Researcher: The site is a helical face where small and greasy side chains lie among charged ones, so a binder must cover the former without stranding the latter. The target is a bacterial RNase III domain-containing protein, and the binder is a nanobody, numbered sequentially along its chain.

Target: MAEQELAWTGDAVLGLFARQHVLARLGRIDTPAFLELTSNGFLSCMGRPTRIEAEIGLVYNREGLAAAFSYIEARLLPTWRTQQSRRARQRSAR

Starting nanobody: EVQLVESGGGLVQPGGSLRLSCAASGRTSSINLMGWFRQAPGQEREFVALIFLKRGFTDYSDSAKGRFTISRDNAKNTVYLQMNSLKPEDTGVYFCAAYVYLGTYYTYWGQGTQVTVSS

Predicted starting complex, target first:
């Protein structure tokens, strides 16, 4: 399967995860928070965005949706939390 | 509720091998994947390896690839990390993690096992 085709599927899985994550944490729809989680800027912290999305798509194809969500939790979410904490401190320090 | 117990850490010379074990108990049927992370003093905890419990797909950090092997025994609810060709830079506390998704995600951690690689 070509990387771009896997990333096509992986983008959808990441998008679903991000939307559910935002609803669970904020109790509401929040488009800015969703966009941060799915942005190329965020993904670039871990590698090429297309490759990251392709890995998610591969996990989804091999292991199913729940496992893909657990994969995102294990590999992506800790980096996102670290970035949010740094940005919050920088804004408060002004 | 998932409990994780690591074992197998110790002191080893450079080039040596160790095998870590992580036994899971409690509501283990909900676990989607398990993995190993490590932490050296003054450093952030870093990913080492993971394994998906249903079909056995594995993933490794760049530093682990080619030297470490994660495997599982589903009958014993245990995962293993075989560490070969150990280097002083592999020194740290190794933590087992279990990941569950049940409408939301849960992460469970063991208490860690010390691995020391030195002459």

Modeller: Every structure, gain and loss here is a computational estimate, not a measurement. Each variant is compared with the parent sequence, the best design so far.

Researcher: Take G56L in CDR2 with Y105E in CDR3. G56 grazes target E63, while Y105 lies against target F17, H21, E73 and L77, hydrogen-bonding to H21. Would you expect these mutations to loosen the hold?

Modeller: Yes, it is predicted to loosen, with no reliable binding geometry. Glutamate may be repelled by target E73, though losing the flexible glycine could also matter. The parent stays.

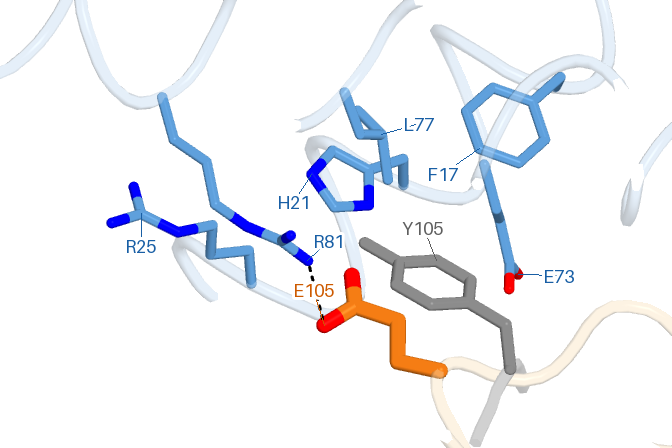
Y105E near target F17, H21, E73 and L77, with the old side chain gray, the new one orange and target residues blue. Only one of the repeated predictions is pictured each time, with dashes for its possible hydrogen bonds; a bond that most other predictions lack is treated as absent in the text.

Researcher: Next come R55S, Y105M and Y106K. In CDR2, R55 hydrogen-bonds to target R62's backbone and, through its own backbone, to E63. Y105 sits as before, and Y106 brushes target E73. Is complex formation favoured or disfavoured?

Modeller: Disfavoured, by prediction. The variant finds no dependable placement, so contacts cannot show which mutation is responsible.

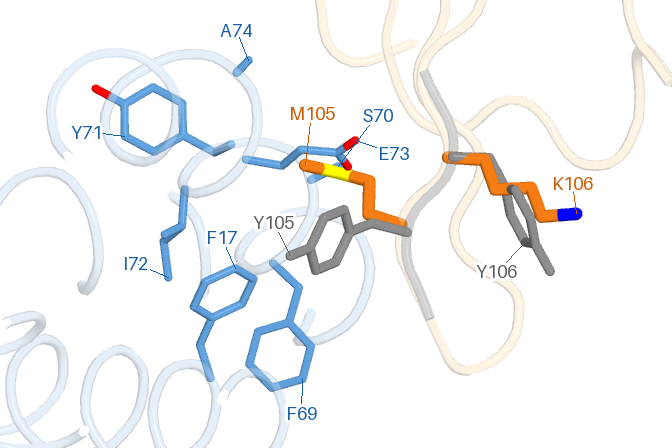
Y105M and Y106K near target F69, S70 and E73, overlaid on the parent's pose.

Researcher: R55Y replaces that arginine beside target R62 and E63, and V100P changes a CDR3 valine skimming target S70 and E73. Does this variant outperform the parent?

Modeller: No, it is predicted to underperform, and its docking is uncertain. Proline may distort CDR3, or tyrosine may fit poorly beside target E63.

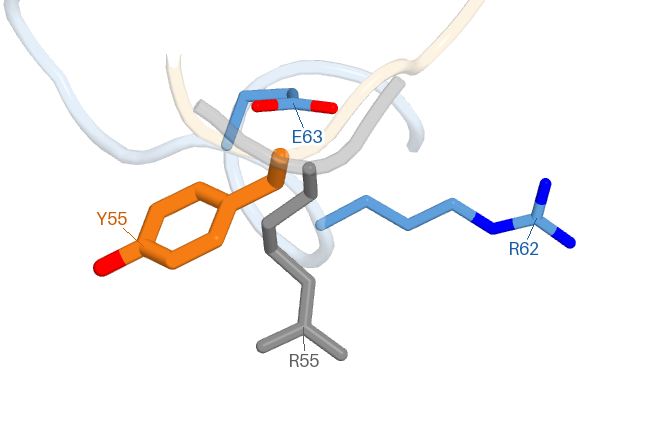
R55Y beside target R62 and E63.

Researcher: Consider N32I, D59L and Y101I. In CDR1, N32 touches target A66 and A67 and hydrogen-bonds to S70. CDR2's D59 forms a salt bridge with target R75. CDR3's Y101 covers target A66 and F69 and hydrogen-bonds to Q20. Is this a poorer binder?

Modeller: Yes, a poorer one in the prediction, without a trustworthy pose. None of the new side chains can make those polar bonds, a plausible collective cost.

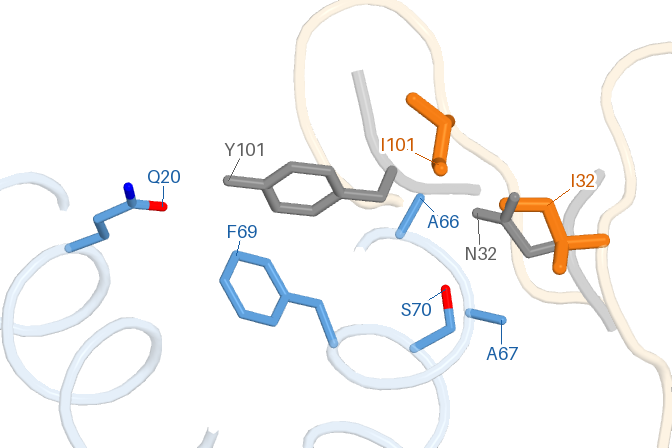
N32I and Y101I near target Q20, A66, A67, F69 and S70.

Researcher: In CDR3, T104V changes a residue with no steady target contact, and Y105M replaces the ring against target F17, H21, E73 and L77. How well does this variant bind?

Modeller: Probably better than before, by prediction, and it becomes the parent sequence. M105 settles against target F69, S70 and E73, V104 makes no lasting contact, and binder T107 loses its hydrogen bond to E73. Flexible methionine may suit this nearer patch, but valine could help by shaping the loop. Y105M also appears in an earlier losing variant, so its company evidently matters.

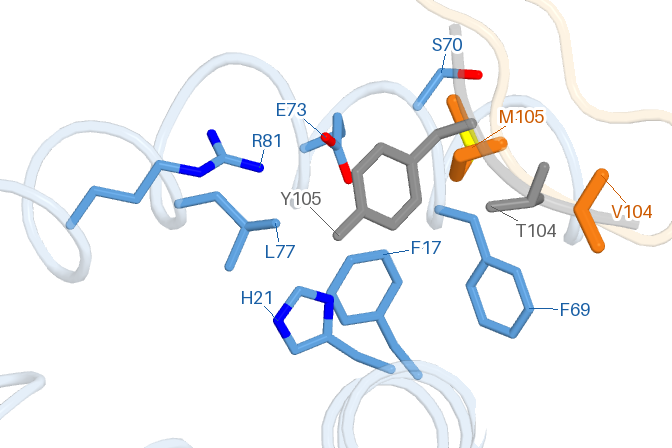
Y105M and T104V with target F17, H21, F69, S70 and E73.

Researcher: Now N32D and F52L. N32 touches target A66 and A67 and bonds to S70, while CDR2's F52 spans target V59, E63, A67 and Y71. Would you expect a looser hold?

Modeller: No, the modelled hold tightens, and both mutations carry forward. D32 keeps those contacts and nestles against S70, while L52 touches only V59 and E63. Binder L33 now reaches target A74, binder F57 reaches target V59, and framework E44 hydrogen-bonds to target T82. The smaller leucine may let the surfaces settle together, though neither mutation is isolated.

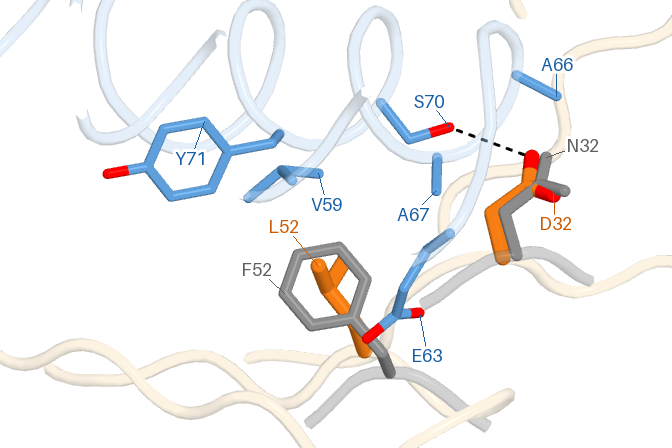
F52L and N32D near target V59, E63, A67, S70 and Y71.

Researcher: What about L50F, F57Y and V100T? In CDR2, L50 rests on target Y71 and R75, and F57 on target V59 and Y71. V100 grazes target S70. Is association favoured?

Modeller: It is strongly disfavoured in the prediction, with no convincing pose. Added bulk at binder positions 50 and 57 may crowd target Y71.

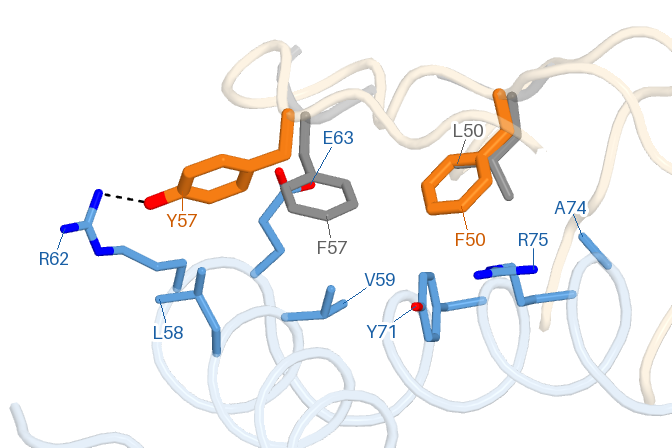
F57Y and L50F around target V59, Y71 and R75.

Researcher: L52F restores the ring where leucine touches target V59 and E63. With it comes Y99D, at a CDR3 tyrosine lying over target E73 and A74. Does this outperform the parent?

Modeller: No, it is predicted to fall far short, with no settled geometry. Earlier parents accommodate F52, so I suspect Y99D more: it removes a broad ring and brings negative charge toward target E73.

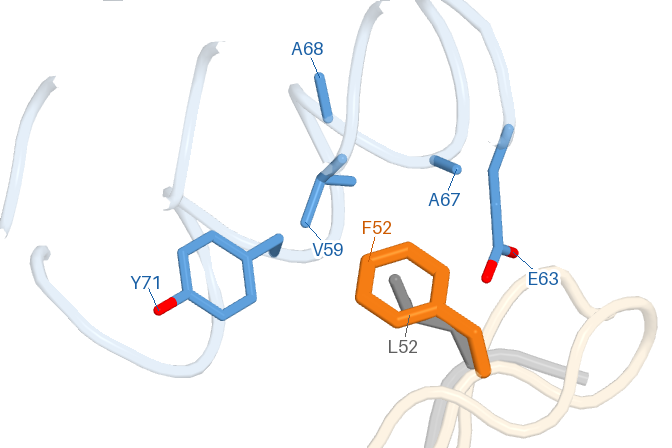
L52F near target V59, E63, A67 and Y71, overlaid on the parent's pose.

Researcher: Take L53S, R55S and T107I. In CDR2, L53 brushes target E63, while R55 leans on E63 and bonds to target R62's backbone. CDR3's T107 skims target E73. Is this variant a poorer binder?

Modeller: No, it is a better predicted binder and becomes the parent sequence. S55 hydrogen-bonds to E63 through both backbone and hydroxyl, and binder K54 adds a backbone bond. S53 remains marginal, I107 lies against E73, and binder F57 leaves target Y71. Short serine may let the loop gather around E63's carboxylate. Credit stays with the trio, especially since R55S also occurs in a losing combination.

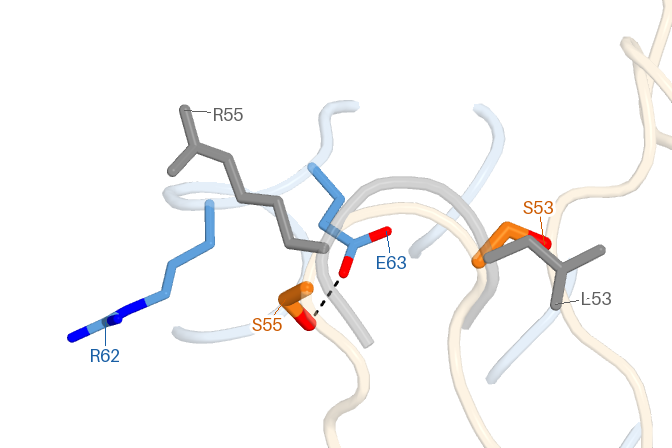
R55S and L53S beside target R62 and E63.

Researcher: Next are L33N and K54L. CDR1's L33 covers target S70, Y71 and A74, and K54 touches target E63, bonding through its backbone. How well does this bind?

Modeller: Probably far less well, the prediction says. N33 trades its packing for a hydrogen bond to S70's backbone, while L54 touches E63 without the bond. Uncovering a largely nonpolar patch and removing positive charge near E63 could both hurt.

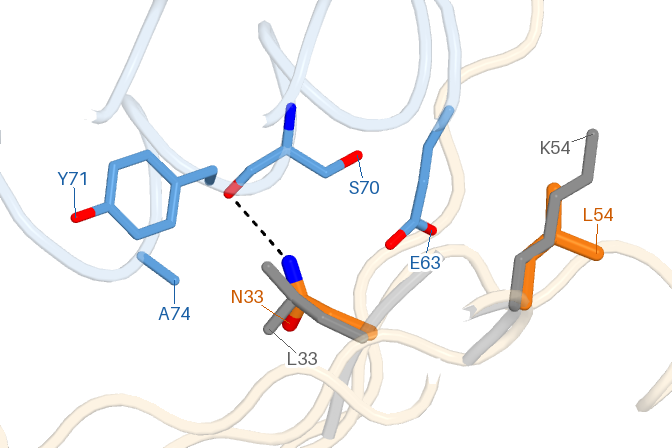
L33N and K54L with target E63, S70, Y71 and A74.

Researcher: Consider D32E and Y101N. D32 sits on target A66 and A67 and bonds to S70, and Y101 covers target A66 and F69 and bonds to Q20. Would the hold loosen?

Modeller: Yes, the computed hold loosens. The longer E32 loses the S70 bond and approaches the like-charged target E63, while N101 retains only A66. Binder I107 leaves target E73, and binder K65 nears the similarly positive target R51. Side-chain length seems to matter at both mutated positions.

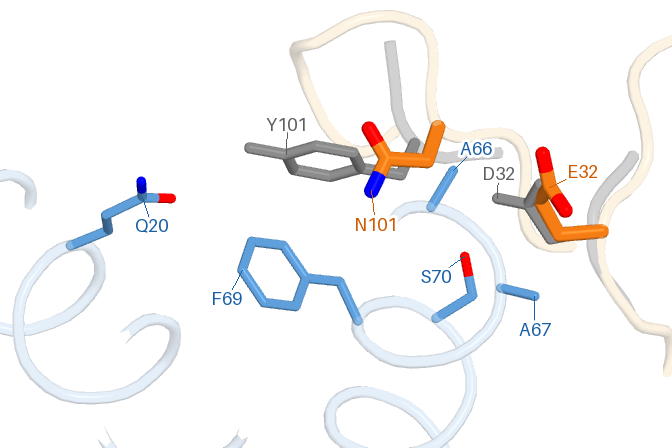
D32E and Y101N near target Q20, A66, A67, F69 and S70.

Researcher: L50I changes the leucine against target Y71 and R75, and L52Y the one against target V59 and E63. Is complex formation favoured or disfavoured?

Modeller: Heavily disfavoured, as modelled, with no credible placement. Isoleucine branches nearer the backbone and tyrosine adds a ring and hydroxyl, so either might spoil a close fit.

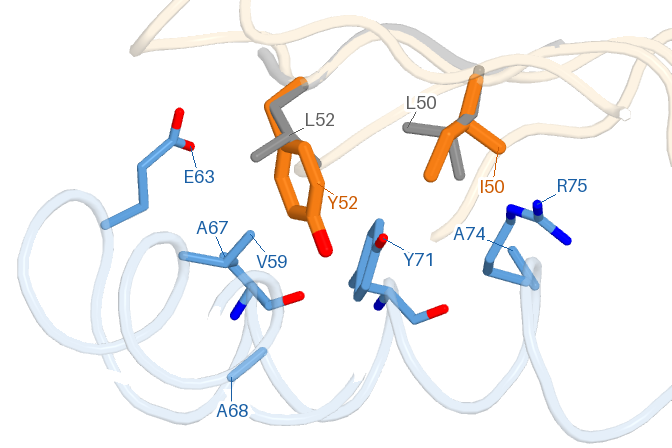
L52Y and L50I near target V59, E63, Y71 and R75, overlaid on the parent's pose.

Researcher: Then L33Q and S55E. L33 covers target S70, Y71 and A74, and S55 hydrogen-bonds to target E63. Does this variant outperform the parent?

Modeller: No, its predicted binding is far weaker and its pose unresolved. It probably suffers from setting a carboxylate against target E63 and a polar amide on the patch leucine covers.

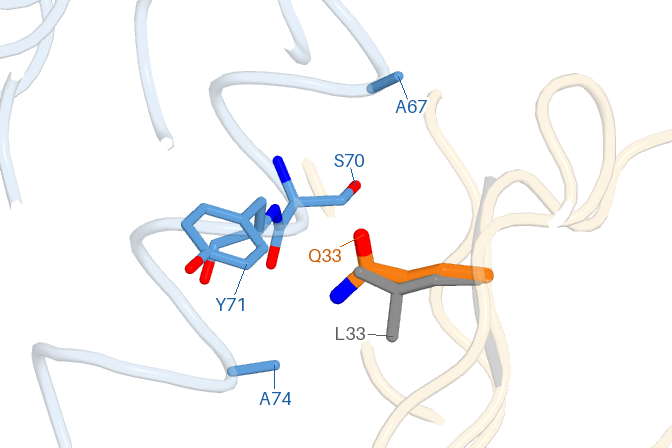
L33Q near target S70, Y71 and A74, overlaid on the parent's pose.

Researcher: Take D32M, K54R and Y101L, whose original residues hydrogen-bond to target S70, E63 and Q20 respectively. Is this a poorer binder?

Modeller: Yes, far poorer by prediction. All those bonds disappear. M32 keeps target A66 and A67, R54 still touches E63, and L101 only grazes A66. Binder Y99 gains target S70, but M105 loses target F69 and E73, and I107 loses E73, suggesting that much of CDR3 loosens.

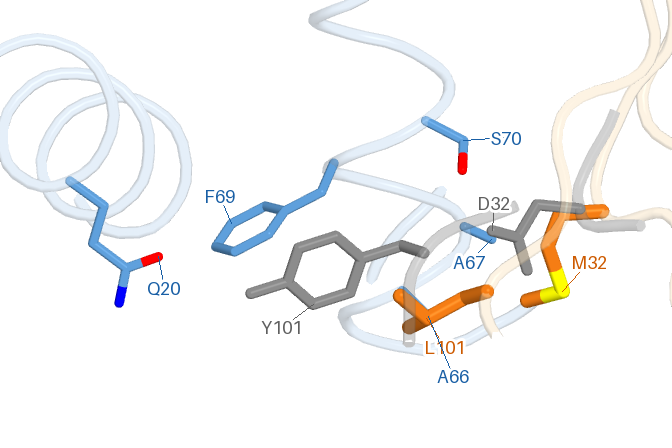
D32M and Y101L near target Q20, A66, F69 and S70.

Researcher: Now L33I, Y99M and M105K. L33 covers target S70, Y71 and A74, Y99 covers target E73 and A74, and M105 meets target F69, S70 and E73. How well does this bind?

Modeller: Probably much less well, with no reliable pose predicted. Lysine could in principle pair with E73, but reshaping these neighbouring contacts together may cost too much packing.

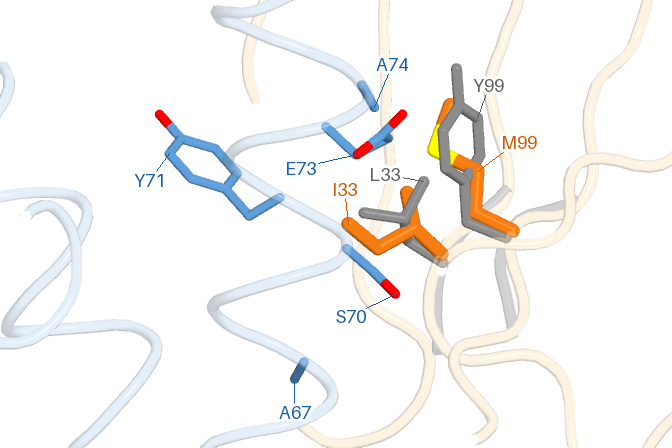
L33I and Y99M near target S70, Y71, E73 and A74, overlaid on the parent's pose.

Researcher: K54R changes the lysine whose backbone bonds to target E63, and Y101S the tyrosine reaching target Q20, A66 and F69. Would you expect a looser hold?

Modeller: Yes, it is expected to loosen. R54 keeps the charge and contact but loses the bond, and S101 touches only A66, presumably too short for the rest. Framework E44 rests against target T82, and binder K65 again nears target R51.

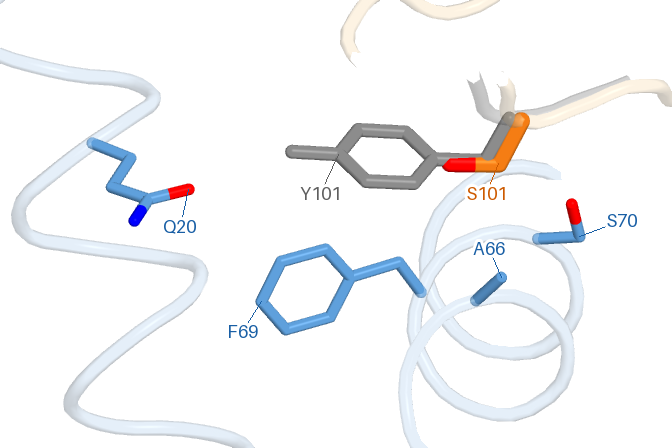
Y101S near target Q20, A66 and F69.

Researcher: Consider S55R, Y101H and I107Y. S55 bonds to target E63, Y101 reaches target Q20, A66 and F69, and I107 rests on target E73. Is association favoured?

Modeller: It is predicted to be strongly disfavoured. R55 keeps the backbone bond to E63 but lacks serine's side-chain bond, and H101 covers A66 and F69 but misses Q20. Y107 gains a hydrogen bond to E73. The losses may outweigh that gain, though contacts alone hardly explain so large a drop.

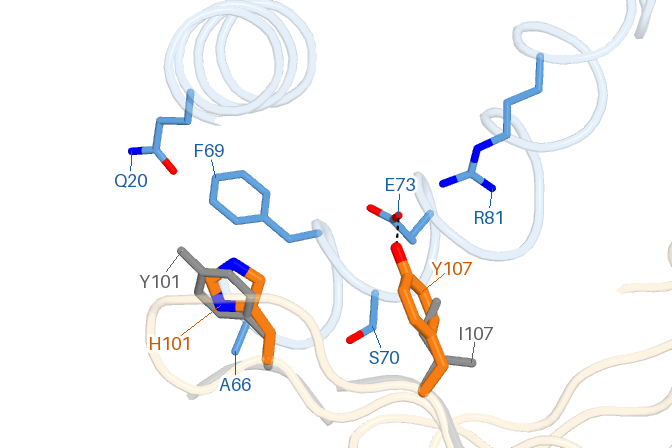
Y101H and I107Y with target Q20, A66, F69 and E73.

Researcher: Which design comes out best overall?

Modeller: The one carrying N32D, F52L, L53S, R55S, T104V, Y105M and T107I. Its predicted binding is far better than the starting nanobody's, and its modelled interface is confident.

Final nanobody: EVQLVESGGGLVQPGGSLRLSCAASGRTSSIDLMGWFRQAPGQEREFVALILSKSGFTDYSDSAKGRFTISRDNAKNTVYLQMNSLKPEDTGVYFCAAYVYLGVMYIYWGQGTQVTVSS

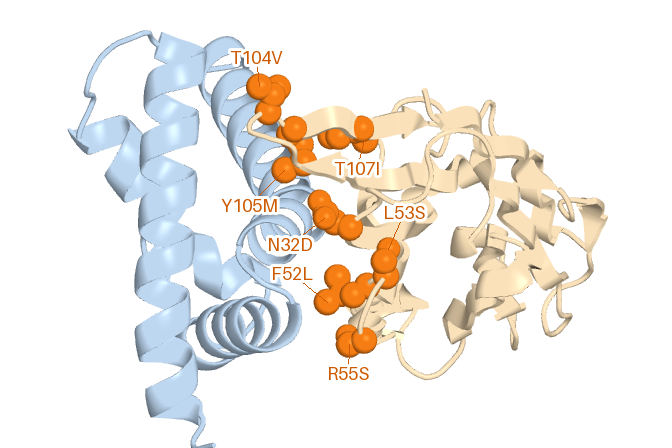
The final complex, with the target pale blue, the binder pale orange and side chains differing from the start as orange spheres.

Researcher: What does this target want from a binder?

Modeller: The predictions favour a nonpolar cover over target V59, Y71 and A74, supplied by binder L33, L50, L52 and F57, with help from framework F37. Along target F69 and E73, they favour tyrosines at binder 99 and 101, the latter long enough to bond to target Q20, alongside methionine at 105 and isoleucine at 107.

They also favour precisely placed polar partners: a short aspartate at binder 32 for target S70, the backbone of K54 and a serine at 55 for target E63, and binder D59 for target R75. Framework E44 adds hydrogen bonds to target T82 and S85.

They argue against new acidic side chains facing target E63 or E73, polar replacements for binder L33, reshaping L50 and shortening Y101. Because the mutations always come in groups, these preferences are inferences about combinations, and real binding remains unknown.